The target is YhjD from Bacillales, possibly a single domain of it: MTRIPEHDRNMIEKAIYLPMVITIFNLDLAVIEKSSFKLKKPYQELVEEALRIVQQELTVVRSFLRKENIKVSEMKRDKDFTMYSFIYKGFEEHHNYFNPRLRNKTEELLAYYLVKRLYEQ

The starting binder is a nanobody, numbered sequentially along its chain: QLQLQESGPGLVKPSETLSLTCTVSGGSISSNLYFWGWIRQPPGKGLEWIGHIFHTGITDYEPSLENRVTISVDTSKNQFSLKLSSVTAADTAVYYCAREDLLGDYDHRGQGTLVTVSS

Folding the sequences together gives this model.
């Protein structure tokens, strides 16, 4: 049973996923830099802009968690699962995430930040 | 191999500005994976987060210090800095610069420098 309100839970989930998105975009920039693309710059700029937006959002998320005294930590990871600790208002919860699901959600967010966000007004 | 070193005056007069620089060696400050942060420990108290910065200039500050603090980065010198204005005796502390990961944990920290606010 969780005592975490929906808004706070959404922010905690962003604190898990946005670092994964940033890490993958950072790796992808290195791939593009070493690539044989004829003109690399537009691809680099697309990823760099998406990365900047994710970093800005993570900064907001982290500021919220700090103000609310919420701590999210990675406890352990094996090939199938990653366990996170949530400390919320003096209570600690452990949440075990299935790694393929973490990957699938992360891929969904990559697509959002690269492309789908551009179709929003 | 990554090392962080604080530098700056150890004595600051009340109402003046505390100014510190952190020099990063053994690695680049231009990293998308880390914040660069300042923390402090007043005498007899725990560690206090002051704020942090990405190398691109994105900042966040402790709300109680927000109107007095500026953190900036100079990627050409591989340095980042802290300015804390209008200091009082309450700002006397050991100041540390640190590398902060995306989850908020510090994996490298400087040795710290004592800054005393006194006439």
């Amino acid at each position: 049973m969780t005592r975490i309100p929906e808004h706070d839970r959404n922010m905690i989930e962003k604190a898990i996923y946005l670092p994964m998105v940033i890490t993958i975009f950072n790796l992808d920039l290195a791939v593009i830099e070493k690539s044989s693309f004829k003109l690399k710059k537009p691809y680099q700029e697309l990823v760099e802009e998406a990365l900047r937006i994710v970093q800005q959002e993570l900064t907001v998320v982290r500021s919220f968690l700090r103000k609310e005294n919420i701590k999210v930590s990675e406890m352990k990871r094996d090939k199938d699962f990653t366990m996170y600790s949530f400390i919320y208002k003096g209570f600690e919860e452990h949440h075990n995430y299935f790694n393929p699901r973490l990957r699938n959600k992360t891929e969904e967010l990559l697509a959002y930040y690269l492309v789908k966000r551009l179709y929003e007004q | 191999q990554l090392q962080l070193q604080e530098s700056g005056p150890g004595l600051v007069k009340p109402s003046e500005t505390l100014s510190l620089t952190c020099t990063v060696s053994g690695g680049s400050i231009s990293s998308n994976l880390y914040f660069w942060g300042w923390i402090r420990q007043p005498p007899g108290k725990g560690l206090e987060w002051i704020g942090h910065i990405f190398h691109t200039g994105i900042t966040d500050y402790e709300p109680s210090l927000e109107n007095r603090v500026t953190i900036s980065v100079d990627t050409s010198k591989n340095q980042f800095s802290l300015k804390l204005s209008s200091v009082t005796a309450a700002d006397t502390a050991v100041y540390y610069c640190a590398r902060e990961d995306l989850l908020g944990d510090y994996d490298h920290r400087g040795q710290g420098t004592l800054v005393t606010v006194s006439s």

All structures and effects described here are computed predictions, and none has been confirmed by experiment.

Round 1 makes two changes to the starting binder, L102Y and G104Y. In this variant, predicted recognition of the target is far poorer than at the start. In CDR3, binder L102 rests against target P19, I22 and L58, while binder G104 grazes target R62. The variant cannot be placed reliably. Two aromatic rings may crowd this largely nonpolar patch, though their effects cannot be separated. The starting design remains the baseline.

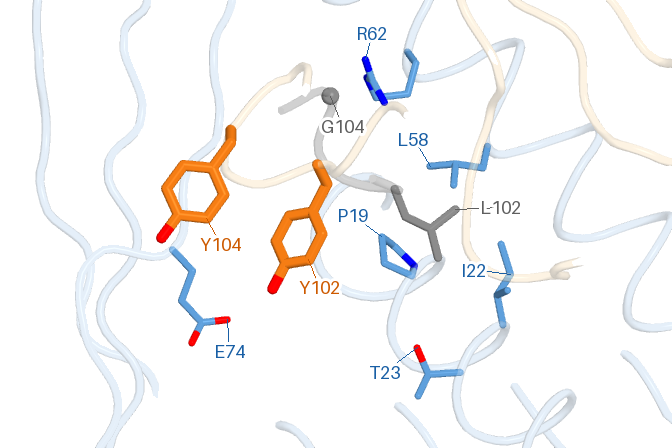
L102Y and G104Y are overlaid on the baseline pose near target P19, I22, L58 and R62, with old side chains gray, new ones orange and target residues blue. Each close-up shows one of several predicted models, with close polar atoms joined by dashes; the text counts only contacts that most of the models share.

Round 2 tries L33N. The modeled complex suggests that this change greatly loosens binding versus the baseline. Binder L33, in CDR1, lies against target N26, and with asparagine there no dependable pose emerges. The two side chains are similar in size, so leucine's nonpolar surface is probably what matters.

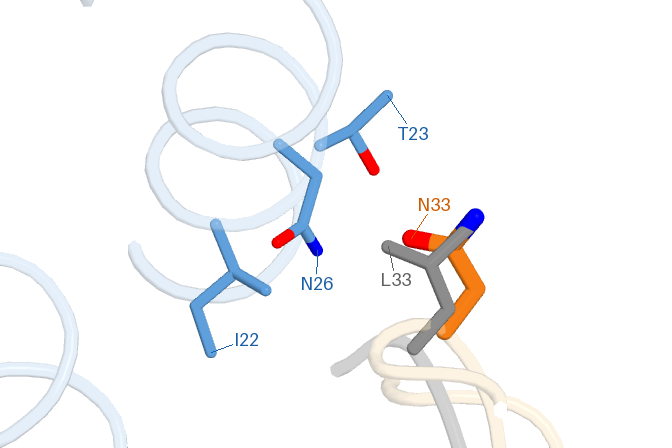
L33N is shown with target I22, T23 and N26.

Round 3 pairs L33H with L102N. Put simply, the pair is predicted to make the binder stick much less tightly. The leucines cover target N26 and the P19, I22 and L58 patch, respectively, and their polar replacements leave the binding mode uncertain. Lost hydrophobic packing at either site could be responsible.

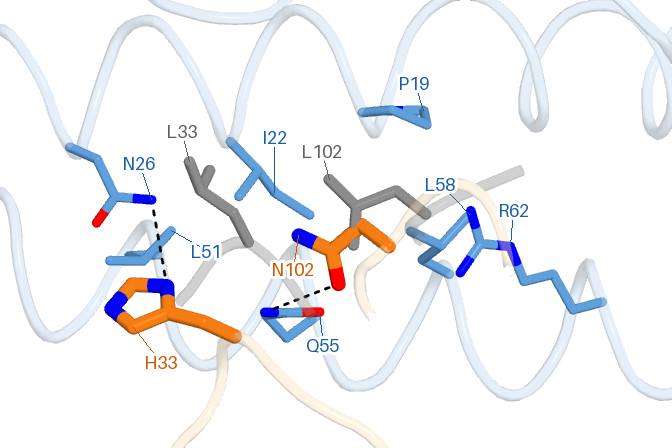
L33H and L102N appear with target P19, I22, N26 and L58.

Round 4 tests F54Y in CDR2. Predicted recognition is far poorer than in the baseline. Binder F54 leans on target Q55, whereas the tyrosine variant has no trustworthy placement. Only a hydroxyl is added, which suggests that the ring tip has no room or no suitable partner for it.

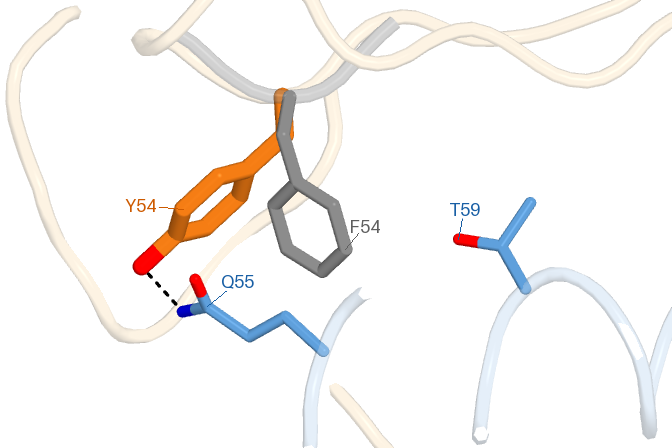
F54Y is drawn beside target Q55 and T59.

Round 5 combines I58T and D101N. The model suggests that they loosen binding relative to the baseline. Binder I58, in CDR2, spans target Q55, Q56 and T59, but the smaller threonine reaches only T59. Binder N32 also loses its backbone hydrogen bond to target Q55. Binder position 101 has no consistent contact in either form, so reduced packing at 58 is the likelier, though unisolated, cause.

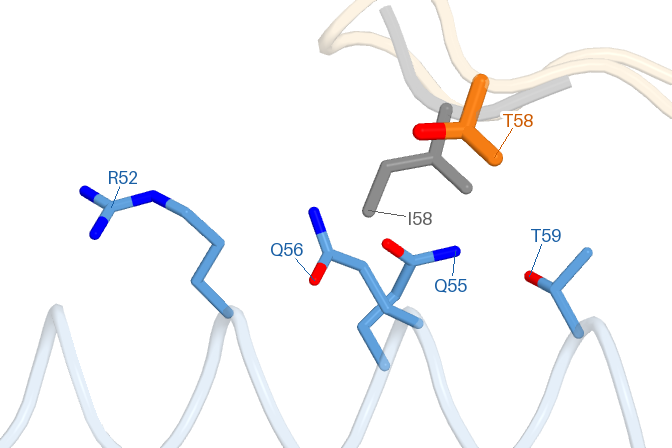
I58T is shown with target Q55, Q56 and T59.

Round 6 introduces F35I in CDR1. This change is predicted to make the binder stick more tightly. Binder F35 only brushes target L58 and T59, and isoleucine makes no lasting contact. Binder T56 gains a hydrogen bond to target Q55. Meanwhile, binder N32 loses its backbone hydrogen bond to Q55, binder I58 its packing against target T59, and binder D60 its hydrogen bond to target S63. These contacts do not readily explain the gain. F35I joins the baseline.

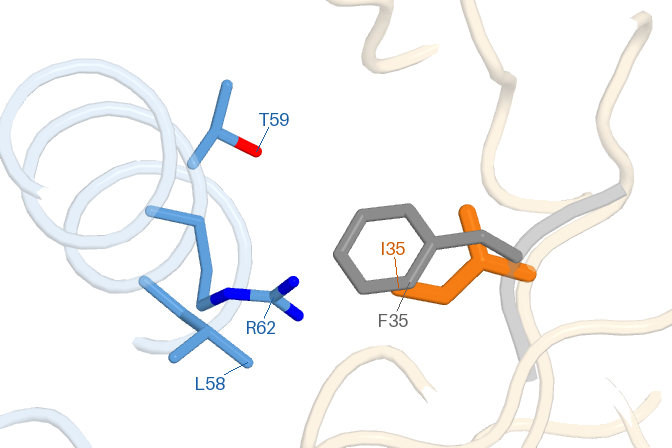
F35I appears near target L58, T59 and R62.

Round 7 tries D60R in CDR2. In this variant, computed recognition falls far below the new baseline. Binder D60 touches target T59 and forms a salt bridge with target R66. With arginine, the complex has no reliable arrangement, plausibly because reversing the charge turns attraction to R66 into repulsion.

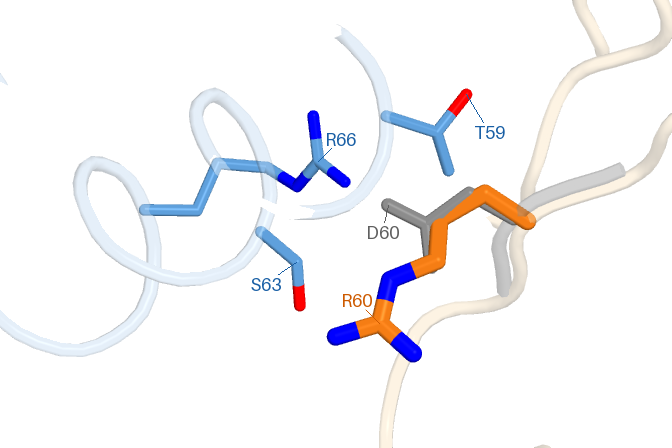
D60R is overlaid on the baseline pose beside target T59, S63 and R66.

Round 8 combines F54Y with L103F. Modeling suggests that the pair sharply loosens binding. In the baseline, binder F54 meets target Q55, and L103 in CDR3 skims target A15, P19, R62, V72 and E74. The variant's placement is uncertain. F54Y alone has a similar effect in round 4, so this says little about L103F.

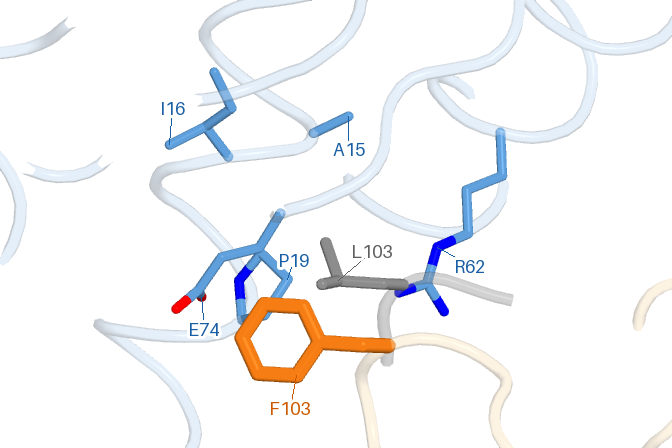
L103F is drawn with target A15, P19, R62 and E74.

Round 9 makes L33R and E100D. Put simply, the binder is expected to stick far less tightly. Binder L33 sits against target T23 and N26, and E100 in CDR3 forms a salt bridge with target R62. No credible pose remains. Arginine puts charge where a leucine packs, and the shorter aspartate may fall short of R62, so either could contribute.

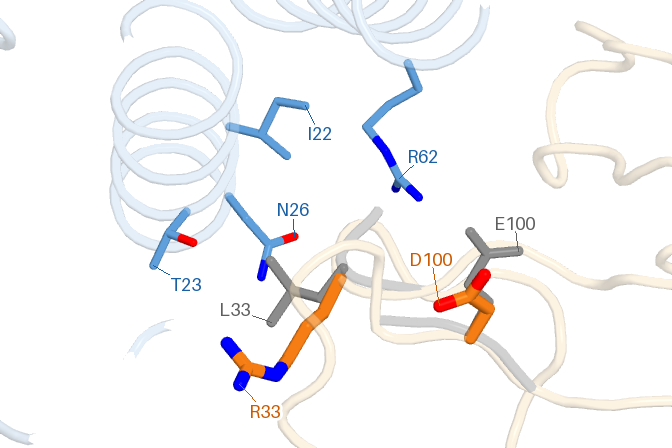
L33R and E100D are overlaid on the baseline pose with target T23, N26 and R62.

Round 10 pairs L33S with L103F. Predicted recognition is much poorer than in the baseline, and the variant has no settled position on the target. Serine is probably too small and polar to replace binder L33 against target T23 and N26. Phenylalanine might also crowd the light contacts of binder L103, but its share is unresolved.

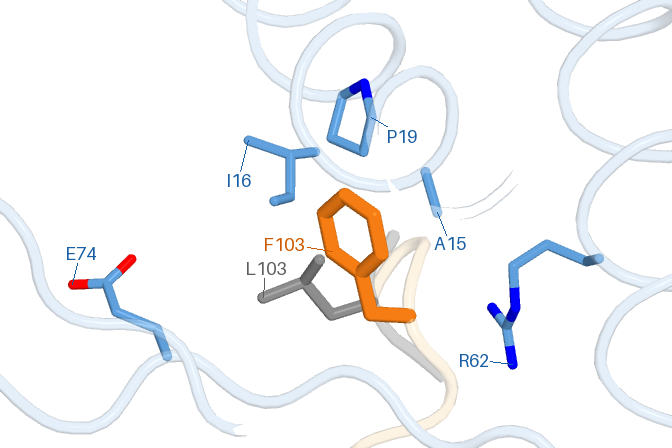
L103F is overlaid on the baseline pose near target A15, P19, R62 and E74.

Round 11 tests L33D with D101G. The model indicates that these changes greatly loosen binding. Binder L33 lies along target T23 and N26, and binder D101 only grazes target R62, while the variant yields no dependable contacts. A charge at 33 may spoil the packing, and glycine may make CDR3 more flexible.

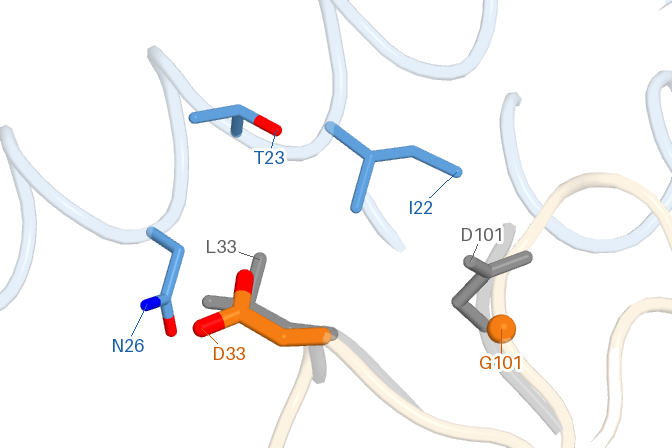
L33D and D101G are overlaid on the baseline pose with target I22, T23 and N26.

Round 12 brings S31N and F54W. Together they are predicted to make the binder hold the target more tightly. Binder W54 keeps phenylalanine's contact with target Q55, extends to L58 and hydrogen-bonds to T59. The three contacts lost in round 6 return, although binder T56 loses its hydrogen bond to target Q55 and binder I58 its packing there.

Binder position 31, in CDR1, has no consistent contact before or after, so tryptophan is the more plausible contributor, though it is not tested alone. Its broader ring carries a hydrogen-bond donor in a different place from tyrosine's hydroxyl, which could explain their opposite outcomes. Both changes enter the baseline.

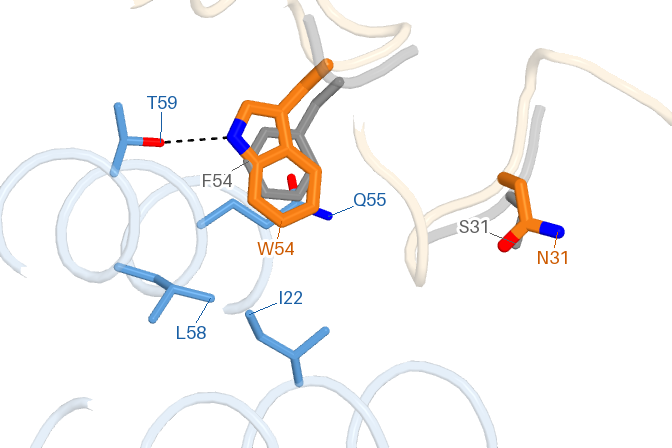
S31N and F54W are shown with target Q55, L58 and T59.

Round 13 changes the binder's CDR2 with H55Y and T59F. In this variant, predicted recognition improves over the baseline. Binder H55 has no stable contact, but the longer tyrosine hydrogen-bonds to target R52. Binder position 59 only brushes target T59, whether as threonine or phenylalanine, and binder D60 stops packing against that target residue. The new bond to R52 may account for the gain, but the two changes are not separated. Both are carried forward.

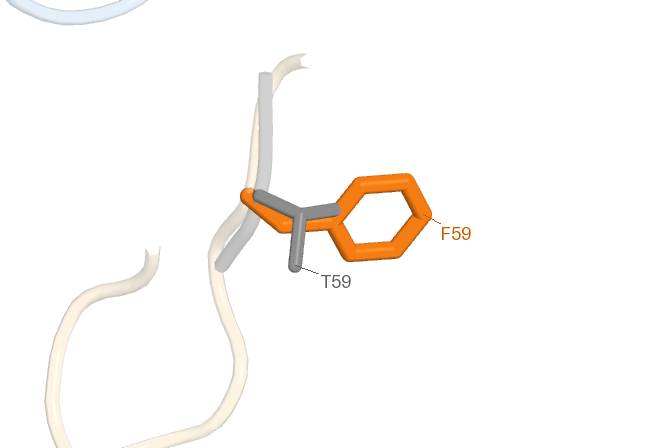
The binder's T59F change is shown with no target residue close enough to draw.

Round 14 combines L33K and T56N. The modeled complex suggests much looser binding than in the baseline. Binder L33 contacts target I22 and N26, whereas lysine keeps only N26. Binder position 56 trades packing against target R52 for a hydrogen bond to Q55. Backbone hydrogen bonds from binder N32 to target Q55 and from binder L103 to target R62 disappear, though binder E100 gains a salt bridge with R62. Losing the nonpolar I22 contact fits a preference for leucine at 33, but T56N may also cost something.

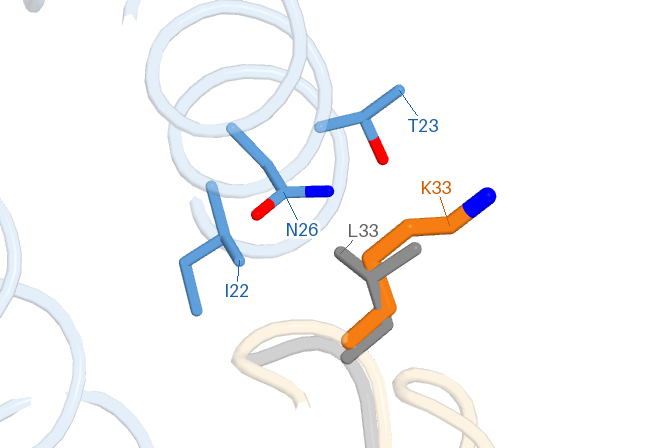
L33K appears beside target I22, T23 and N26.

Round 15 tries G104D. Put simply, it is predicted to make the binder stick less tightly. Binder G104 lightly touches target R62 and K71, while aspartate presses against R62 and makes a backbone hydrogen bond with K71. However, the backbone bond to R62 shifts from binder L103 to L102, and binder W54 loses target L58. A side chain here may displace the loop, even when its charge suits the basic neighbors.

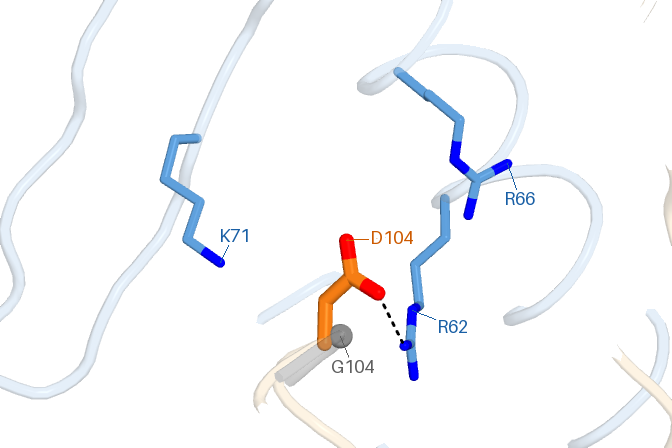
G104D is drawn with target R62, R66 and K71.

Round 16 pairs W54F with E100D. Computed recognition is far poorer than in the baseline, and the binder cannot be positioned with confidence. Binder W54 lies against target Q55 and L58 and hydrogen-bonds to T59, a bond that a phenylalanine ring cannot make. Yet earlier baselines tolerate F54, and binder E100 has no steady contact here, so the contacts do not fully explain so large a drop. The baseline stands.

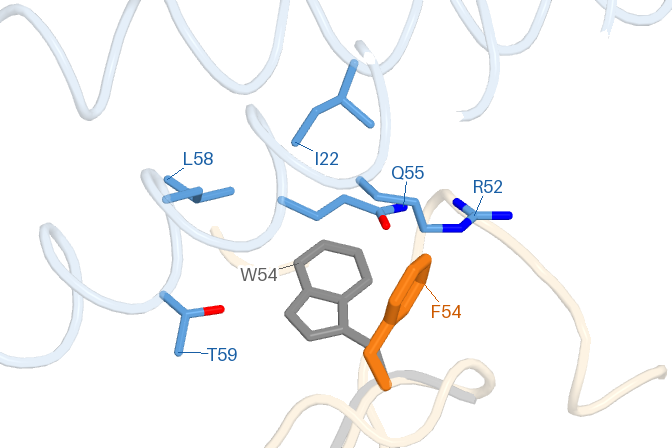
W54F is overlaid on the baseline pose near target Q55, L58 and T59.

The best design is the round 13 variant, which carries S31N, F35I, F54W, H55Y and T59F. It has a confidently modeled interface and is predicted to bind far better than the start.

Its sequence is: QLQLQESGPGLVKPSETLSLTCTVSGGSISNNLYIWGWIRQPPGKGLEWIGHIWYTGIFDYEPSLENRVTISVDTSKNQFSLKLSSVTAADTAVYYCAREDLLGDYDHRGQGTLVTVSS

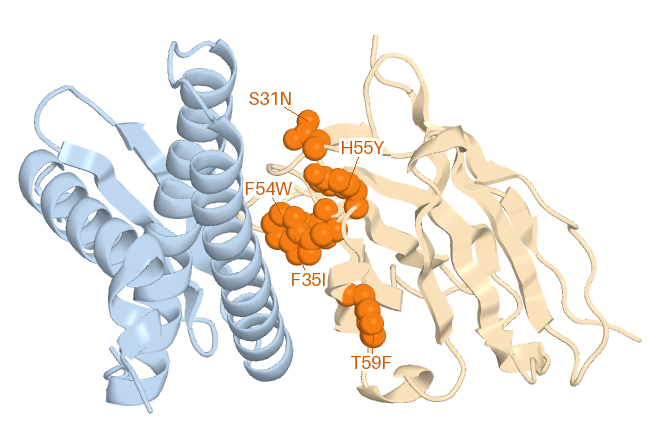
The whole final complex shows the target in pale blue, the binder in pale orange and the side chains that differ from the start as orange spheres.

Against this largely helical site, the predictions favor leucine at binder position 33, against target I22 and N26, and at 102, against target P19, I22 and L58. In CDR2 they favor aromatic residues that can also hydrogen-bond: W54 reaches target Q55, L58 and T59, and Y55 reaches target R52. Binder T56 adds packing against target R52, and binder I58 against target Q56 and T59. At binder position 35, isoleucine is preferred to phenylalanine despite making no steady contact.

Polar contacts complete the modeled interface. Binder N32 hydrogen-bonds to target N26, R52 and Q55, and binder L103 makes a backbone hydrogen bond with target R62. Acidic binder D60 and D105 pair with target R66 and K71, and framework W49 also rests against R66.

The predictions disfavor polar or charged replacements at binder position 33, tyrosine at 54, arginine at 60 and aspartate in place of glycine at 104. Replacing L102 or L103, or shortening I58 or E100, also accompanies weaker predicted binding, although that evidence comes only from paired changes.